Reading a nanobody interface on a monooxygenase

Target, antibiotic biosynthesis monooxygenase from Microbacterium: MSELTGVGRFTFKDGQVEEFKRLSERCMQIVREQDTGTLQYDIFVSDDQSEAVVIERYRDSKAHTEHLEHIGPDLLNAVIATTATVEGWTLGNPTEEVRQKLADTEVRLLPTFLSLNGDA

Starting nanobody: QVQLQESGGGLVQAGGSLRLSCAASRSLDRWFLVNWYRQPPGMQRELVATIIGDDITIYADSVKGRFTISRDRARNTVYLQMNSLKPEDTGVYYCNAIEVAYGPSATKHYWGQGTQVTVSS

Predicted starting complex, target first:
Amino acid sequence: MSELTGVGRFTFKDGQVEEFKRLSERCMQIVREQDTGTLQYDIFVSDDQSEAVVIERYRDSKAHTEHLEHIGPDLLNAVIATTATVEGWTLGNPTEEVRQKLADTEVRLLPTFLSLNGDA
Amino acid sequence: QVQLQESGGGLVQAGGSLRLSCAASRSLDRWFLVNWYRQPPGMQRELVATIIGDDITIYADSVKGRFTISRDRARNTVYLQMNSLKPEDTGVYYCNAIEVAYGPSATKHYWGQGTQVTVSS
């Protein structure tokens, strides 16, 4: 089993940053209450509030799937609806099944080169 | 893969109405959201309307009260009803679906080819 790390950089549709922040607070509460395999879930917003970066780390692919099920499609779609642009990275060594799912997306997959706390 | 096909564009006089359709090649489940965008002549593409699920709708201020986005799951189709059309509504209208099944950083965008709407005065 391999940990998965996701990084996303988001910009916002006009007037939508406060809604993004409000929805993100809901997501964080869900993670605190329901997720058991989420190892990191950090949301950063620039001082001028023009962009956000989200770092998500999951124990394995199952933990990521469970996280998405806990958030649910309505909340996740609402978050995406507030954004204008997304740049995404998946960092690590996903299984071939996950790699194939990611290949249909715009995410950039970067395999581990060196890691202080992992097997790479 | 999802293919999107827009239809229903055309020439209409100001004050008239058109209904655009966006037919999807397969059923879009709850992990998709659907947008209508438009590109006015010489300008950048702009968001017009969004539908999340069956009935959560969001509109650009310029079209509120005049346009309605809706969907028909039996036909795999999302509609844009455009009423009280103005010359400034002229442009190419694009259907866009976003699949969010693998998280917000790993989305997939699908675009139709666009349909021309021309509103004459």
């Amino acid at each position: 089993m391999s940990e998965l790390t996701g990084v996303g950089r988001f910009t916002f549709k006009d007037g939508q940053v406060e809604e993004f922040k409000r929805l993100s607070e809901r997501c964080m509460q869900i993670v605190r209450e329901q997720d058991t395999g989420t190892l990191q879930y950090d949301i950063f917003v620039s001082d001028d509030q023009s962009e956000a970066v989200v770092i998500e780390r999951y124990r394995d692919s199952k933990a990521h799937t469970e996280h998405l099920e806990h958030i649910g499609p309505d909340l996740l779609n609402a978050v995406i609806a507030t954004t204008a642009t997304v740049e995404g990275w998946t960092l690590g060594n996903p299984t071939e099944e996950v790699r194939q799912k990611l290949a249909d997306t715009e995410v950039r997959l970067l395999p581990t080169f060196l890691s202080l706390n992992g097997d790479a | 893969q999802v293919q999107l096909q827009e239809s229903g564009g055309g020439l209409v006089q100001a004050g008239g109405s058109l209904r655009l359709s966006c037919a999807a090649s397969r059923s879009l489940d709850r992990w998709f959201l659907v947008n209508w965008y438009r590109q006015p002549p010489g300008m950048q593409r702009e968001l017009v309307a969004t539908i999340i699920g069956d009935d959560i709708t969001i509109y650009a201020d310029s079209v509120k009260g005049r346009f309605t986005i809706s969907r028909d799951r039996a036909r795999n189709t999302v509609y844009l009803q455009m009423n009280s059309l103005k010359p400034e509504d002229t442009g190419v209208y694009y259907c866009n679906a976003i699949e969010v099944a693998y998280g917000p950083s790993a989305t997939k965008h699908y675009w139709g080819q666009g349909t021309q709407v021309t509103v004459s005065s």

The nanobody's CDR1 and CDR2 loops meet the target's helical stretch from Pro73 to Ala81. CDR3 reaches target Phe10 on a strand, His64 on a helix and the region from Val98 to Val107. Numbering is sequential along each chain, not an antibody scheme. All structures and binding outcomes here are predicted by computer rather than measured. Each mutant is compared with the parent, the best design so far.

Mutant 1. What follows from two CDR3 substitutions, tyrosine 102 to aspartate and glycine 103 to serine? The tyrosine rests against target His64, Val98, Lys101 and Leu102; the glycine grazes target Leu68 and Leu76. Result: The pair outperforms the start in silico and becomes the parent. Asp102 hydrogen-bonds to target His64, Ser103 has no lasting contact, and nearby Ser105 now meets target Phe10. A polar partner may suit the histidine, though neither substitution is tested alone.

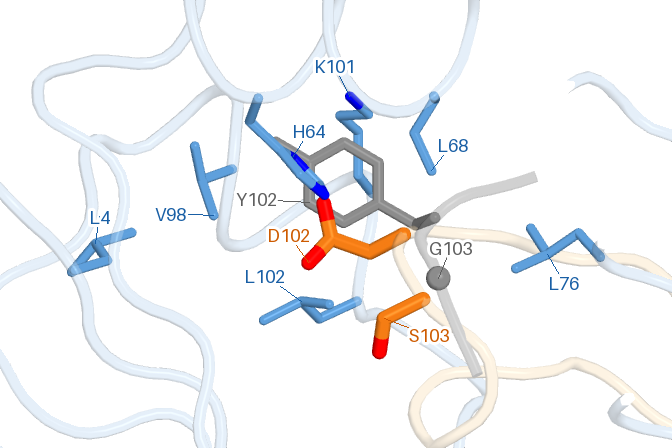
Tyrosine 102 to aspartate and glycine 103 to serine near target His64 and Leu102, with old side chains gray, new ones orange and target residues blue. The close-ups each come from a single predicted structure, whose polar contacts are dashed; the discussion ignores those that don't recur across predictions.

Mutant 2. CDR3 Ser105 lies against target Phe10, so what does serine 105 to glycine do? Result: It underperforms badly in silico. Glycine only brushes target Glu56 and Val107. Binder Asp102 gains a salt bridge to target Lys101 but loses its side-chain bond to His64, suggesting that flexible glycine lets the loop shift.

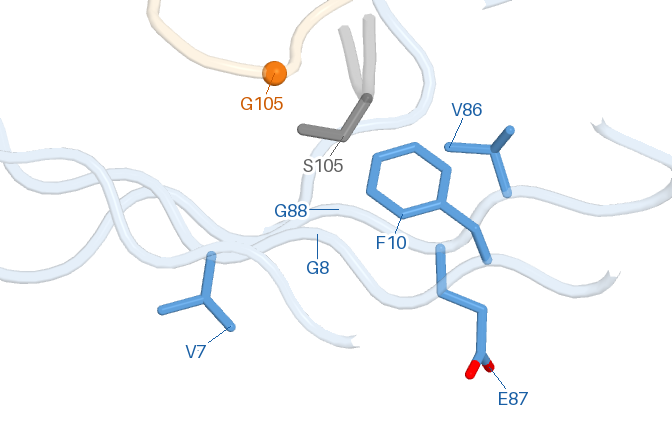
Serine 105 to glycine, with target Val7, Gly8 and Phe10.

Mutant 3. How does tryptophan 31 to glutamate fare in CDR1, where the ring covers target Leu68, Gly72, Pro73 and Leu76? Result: The mutant falls far below the parent in silico, with no reliable docked structure. A charged carboxylate is probably a poor cover for this nonpolar patch.

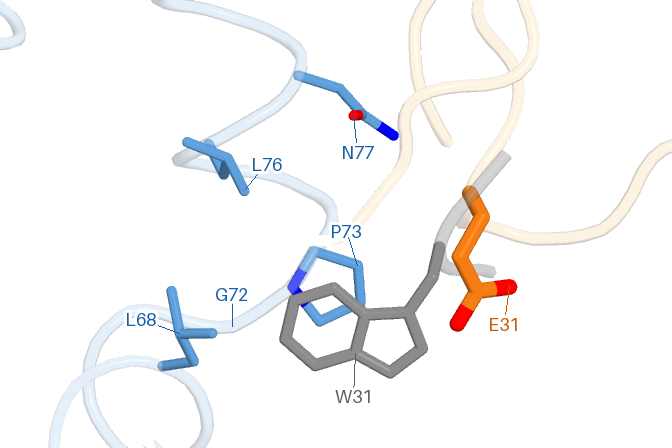
Tryptophan 31 to glutamate, with target Leu68, Pro73 and Leu76.

Mutant 4. What about arginine 30 to leucine with tryptophan 31 to asparagine? Beside the tryptophan's patch, CDR1 Arg30 touches target Pro73, forms a salt bridge with Asp74 and makes a backbone hydrogen bond with Asn77. Result: This pair underperforms severely in silico, and its placement is uncertain. Losing the charge, the ring or both could be responsible.

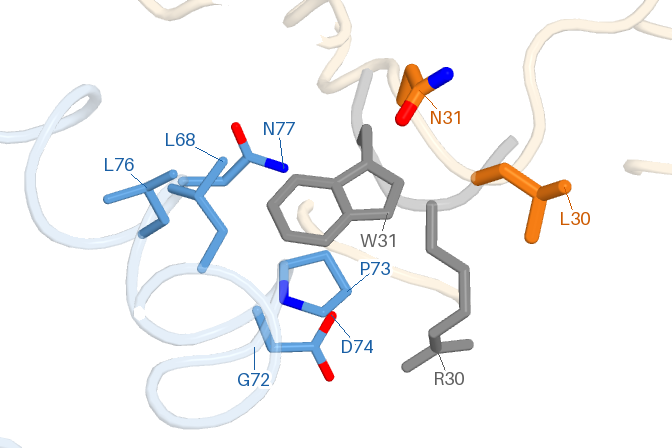
Arginine 30 to leucine and tryptophan 31 to asparagine, overlaid on the parent's pose near target Pro73, Asp74 and Leu76.

Mutant 5. What comes of tryptophan 31 to phenylalanine, proline 104 to tyrosine and alanine 106 to methionine? Trp31 covers the helical patch; in CDR3, Pro104 sits against target Phe10, Leu76 and Ile80, and Ala106 against target Val107. Result: The trio underperforms by a wide margin in silico, yielding no trustworthy complex. A smaller CDR1 ring or a crowded CDR3 might explain it.

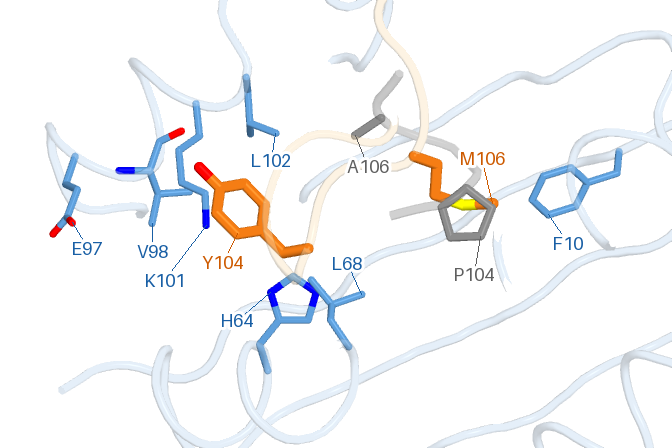
Proline 104 to tyrosine and alanine 106 to methionine, overlaid on the parent's pose near target Phe10 and Leu102.

Mutant 6. CDR2 Ile52 contacts target Asp74, Asn77 and Ala78; what does isoleucine 52 to phenylalanine change? Result: It roughly matches the parent in silico and is not kept. The ring retains target Asn77 and Ala78 but leaves Asp74. Either hydrophobic side chain seems to serve on this helix face.

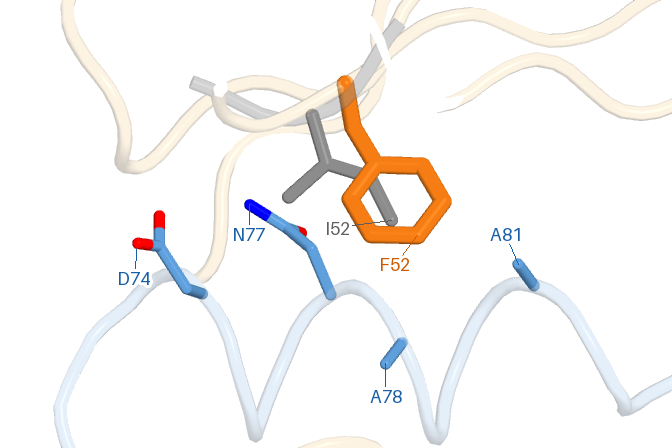
Isoleucine 52 to phenylalanine, with target Asp74, Asn77 and Ala78.

Mutant 7. How does serine 105 to phenylalanine compare at the CDR3 contact with target Phe10? Result: The two are about level in silico, so serine stays. The ring spreads over target Gly6, Val7, Gly8, Phe10, Glu56 and Gly88. Glycines presumably leave room on these strands, but the added contact brings no clear gain.

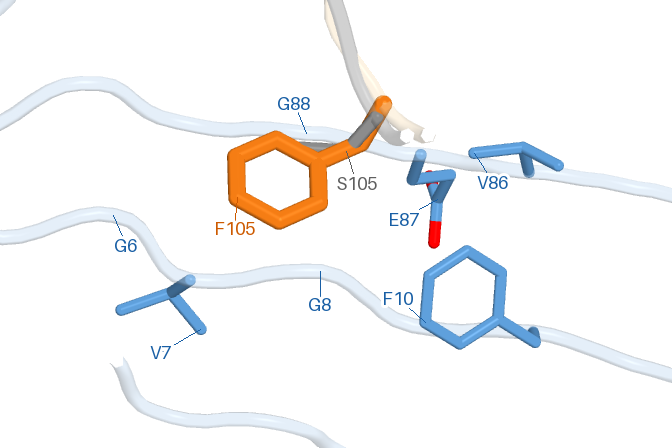
Serine 105 to phenylalanine, with target Gly8, Phe10 and Gly88.

Mutant 8. What happens with proline 104 to glutamate, where CDR3 meets target Phe10, Leu76 and Ile80? Result: In silico it underperforms sharply, with no dependable binding position. The likely costs are a charge among hydrophobic residues and the loss of proline's backbone rigidity.

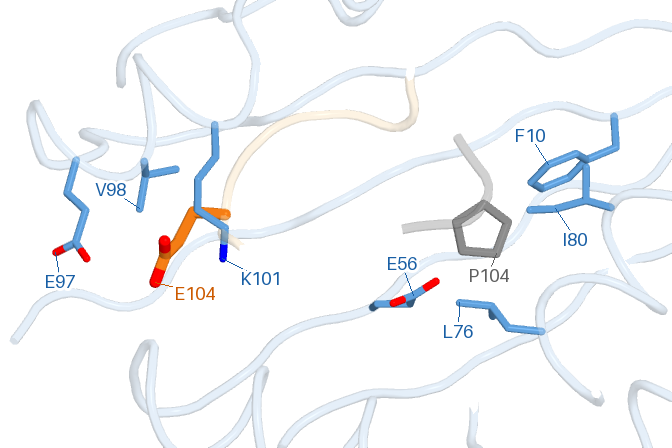
Proline 104 to glutamate, overlaid on the parent's pose near target Phe10, Leu76 and Ile80.

Mutant 9. Where do phenylalanine 32 to histidine, isoleucine 56 to alanine and isoleucine 58 to threonine lead? CDR1 Phe32 skims target Asn77; in CDR2, Ile56 leans on target Asp74 and Ile58 grazes Ala81. Result: Together they underperform in silico. His32 still skims the same residue, but both CDR2 positions lose touch, and binder Pro104 leaves target Ile80. Thinner packing along the helix may be the cost.

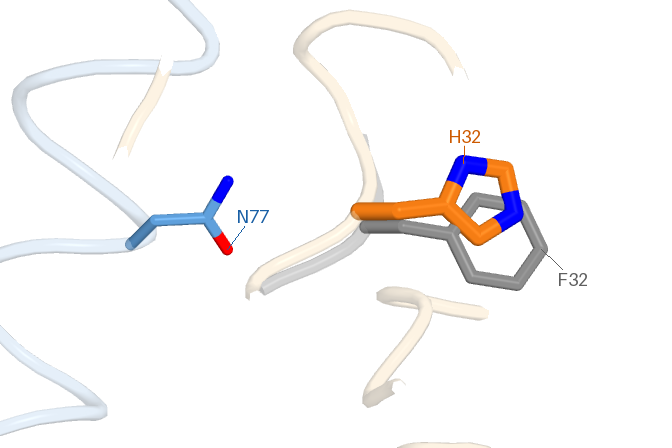
Phenylalanine 32 to histidine, with target Asn77.

Mutant 10. What of proline 104 to leucine with serine 105 to asparagine? Both CDR3 residues touch target Phe10, and the proline also meets Leu76 and Ile80. Result: The parent outperforms this mutant in silico. Yet Leu104 keeps those partners and adds target Val79, while Asn105 hydrogen-bonds to the target backbone at Val7 and Trp89. The contacts do not explain the drop; proline's rigidity may matter.

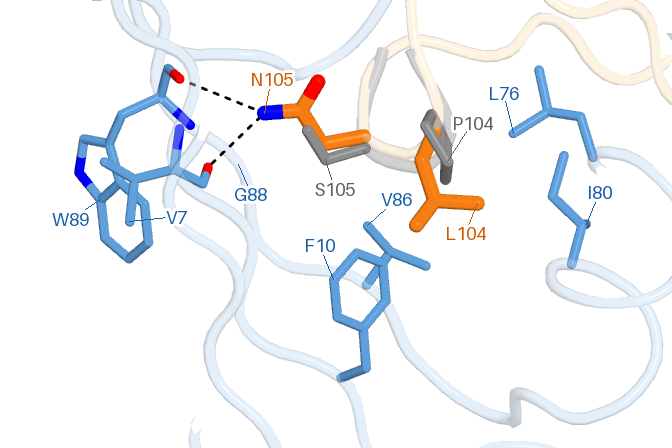
Proline 104 to leucine and serine 105 to asparagine, with target Val7, Phe10 and Trp89.

Mutant 11. How do tryptophan 31 to phenylalanine, isoleucine 52 to leucine and threonine 107 to arginine combine? Trp31 and Ile52 lie along target residues 68 to 78, while CDR3 Thr107 lightly touches target Ile80 and Asp104 through Glu106. Result: The combination underperforms greatly in silico and cannot be placed with confidence. Replacing Trp31 is again a suspect, though the other substitutions may contribute.

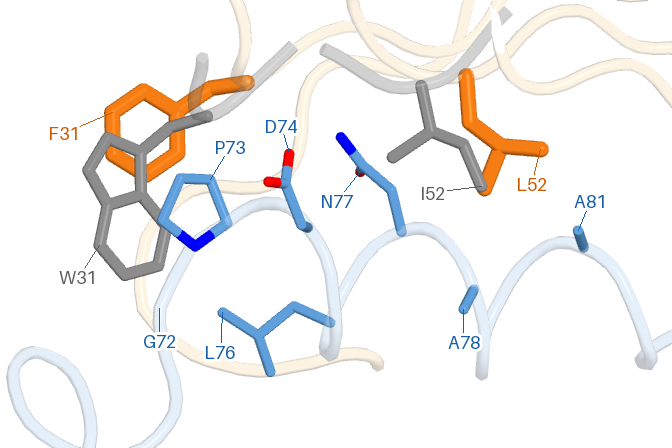
Tryptophan 31 to phenylalanine and isoleucine 52 to leucine, with target Pro73, Leu76 and Asn77.

Mutant 12. What is the effect of phenylalanine 32 to alanine, alanine 101 to leucine and serine 105 to lysine? Phe32 brushes target Asn77, CDR3 Ala101 brushes target Lys101 and Thr105, and Ser105 meets target Phe10. Result: This mutant underperforms heavily in silico, with no convincing complex. Burying lysine's charge could be costly, as could reshaping either loop.

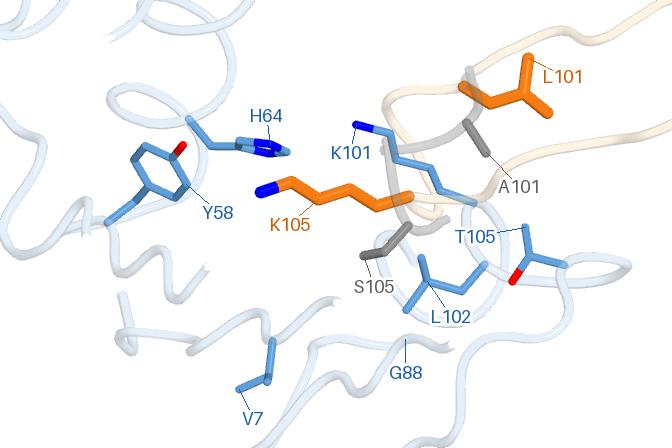
Alanine 101 to leucine and serine 105 to lysine, overlaid on the parent's pose near target Val7, Gly88 and Lys101.

Mutant 13. What do arginine 30 to lysine and isoleucine 56 to asparagine do? Both old residues contact target Asp74, the arginine through a salt bridge. Result: They underperform in silico. Lys30 keeps target Pro73 and Asn77 but not the salt bridge, while binder Asn56 and Ile52 lose the aspartate too. Arginine's longer reach may matter, though its share is not isolated.

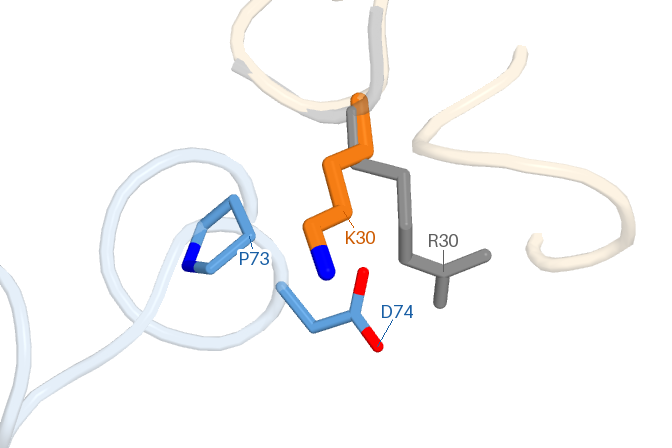
Arginine 30 to lysine, with target Pro73 and Asp74.

Mutant 14. How does serine 105 to tryptophan fare beside target Phe10? Result: It outperforms the parent in silico and takes its place. Trp105 covers the same strand surface as phenylalanine did and also reaches target Val54. The larger ring probably fills this glycine-lined space more completely.

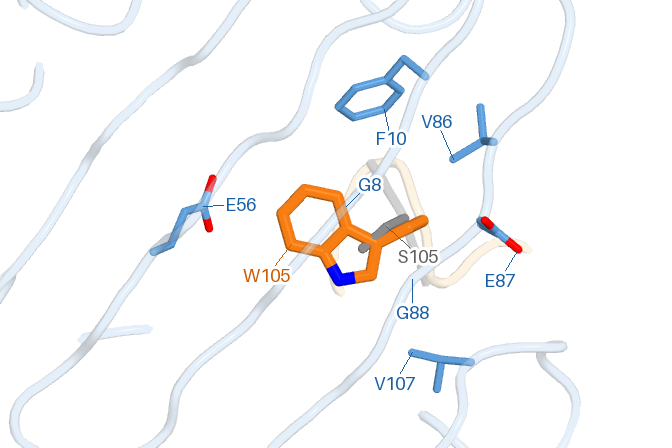
Serine 105 to tryptophan, with target Gly8, Phe10, Glu56 and Gly88.

Mutant 15. CDR2 Asp54 has no persistent target contact, so what follows from aspartate 54 to asparagine? Result: It underperforms dramatically in silico. Asn54 now touches target Asp74, while binder Ile52 and Ile56 lose it. That rearrangement hardly explains so large a fall; the aspartate may help shape CDR2.

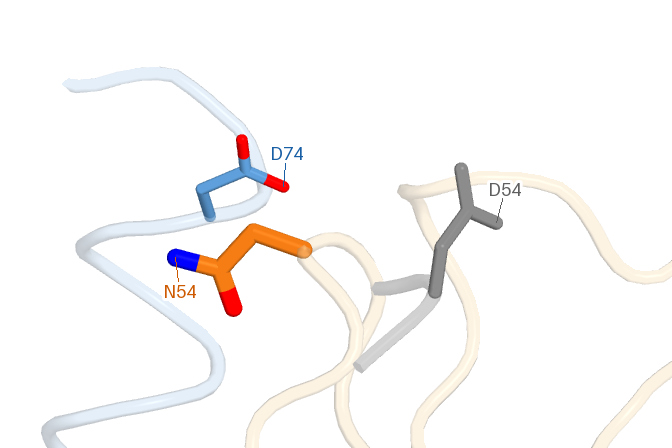
Aspartate 54 to asparagine near target Asp74, with the parent overlaid on the mutant's pose.

Mutant 16. What results from isoleucine 52 to phenylalanine, lysine 108 to arginine and histidine 109 to asparagine? Ile52 meets target Asp74, Asn77 and Ala78. In CDR3, Lys108 lies against target Asp104 and Thr105, and His109 has no regular partner. Result: The set outperforms the parent in silico and is kept. Phe52 holds target Asn77 and Ala78, Arg108 hydrogen-bonds to the backbone of target Lys101, and Asn109 stays free. Binder Asp54 now sits near the like-charged target Asp74. Phe52 alone was neutral in an earlier parent, so arginine's bond is a plausible but unproven source of the gain.

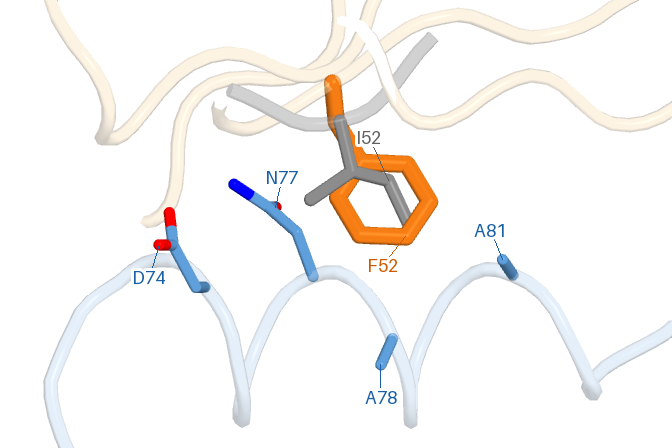
Isoleucine 52 to phenylalanine, with target Asp74, Asn77 and Ala78.

Mutant 16 is the best design overall. It far outperforms the start in silico, with a confidently predicted interface, and carries Phe52, Asp102, Ser103, Trp105, Arg108 and Asn109.

Final nanobody: QVQLQESGGGLVQAGGSLRLSCAASRSLDRWFLVNWYRQPPGMQRELVATIFGDDITIYADSVKGRFTISRDRARNTVYLQMNSLKPEDTGVYYCNAIEVADSPWATRNYWGQGTQVTVSS

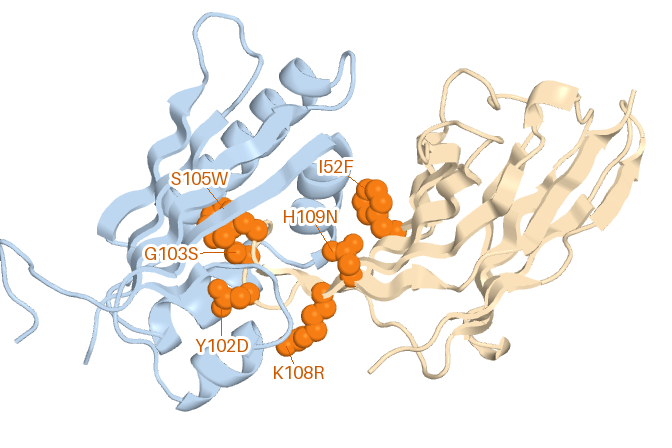
The final complex, with the target pale blue, the binder pale orange and side chains that differ from the start as orange spheres.

The predictions favor nonpolar cover on this target's helices and strands: binder Trp31 over target Leu68, Pro73 and Leu76, Pro104 against target Phe10 and Leu76, and Trp105 across the glycine-rich strands. Binder Leu33 and a hydrophobic residue at 52 pack around target Asn77. The favored designs also carry polar partners, though none is tested alone: Arg30 for target Asp74, Asp102 for target His64 and Arg108 for the backbone of target Lys101.

The predictions argue against negative charge at binder positions 31 and 104, glycine at 105 and asparagine in place of Asp54, even though that aspartate lies near a like charge. Every mutant that replaces Trp31 or Pro104 underperforms in silico, and extra contacts alone do not ensure better predicted binding.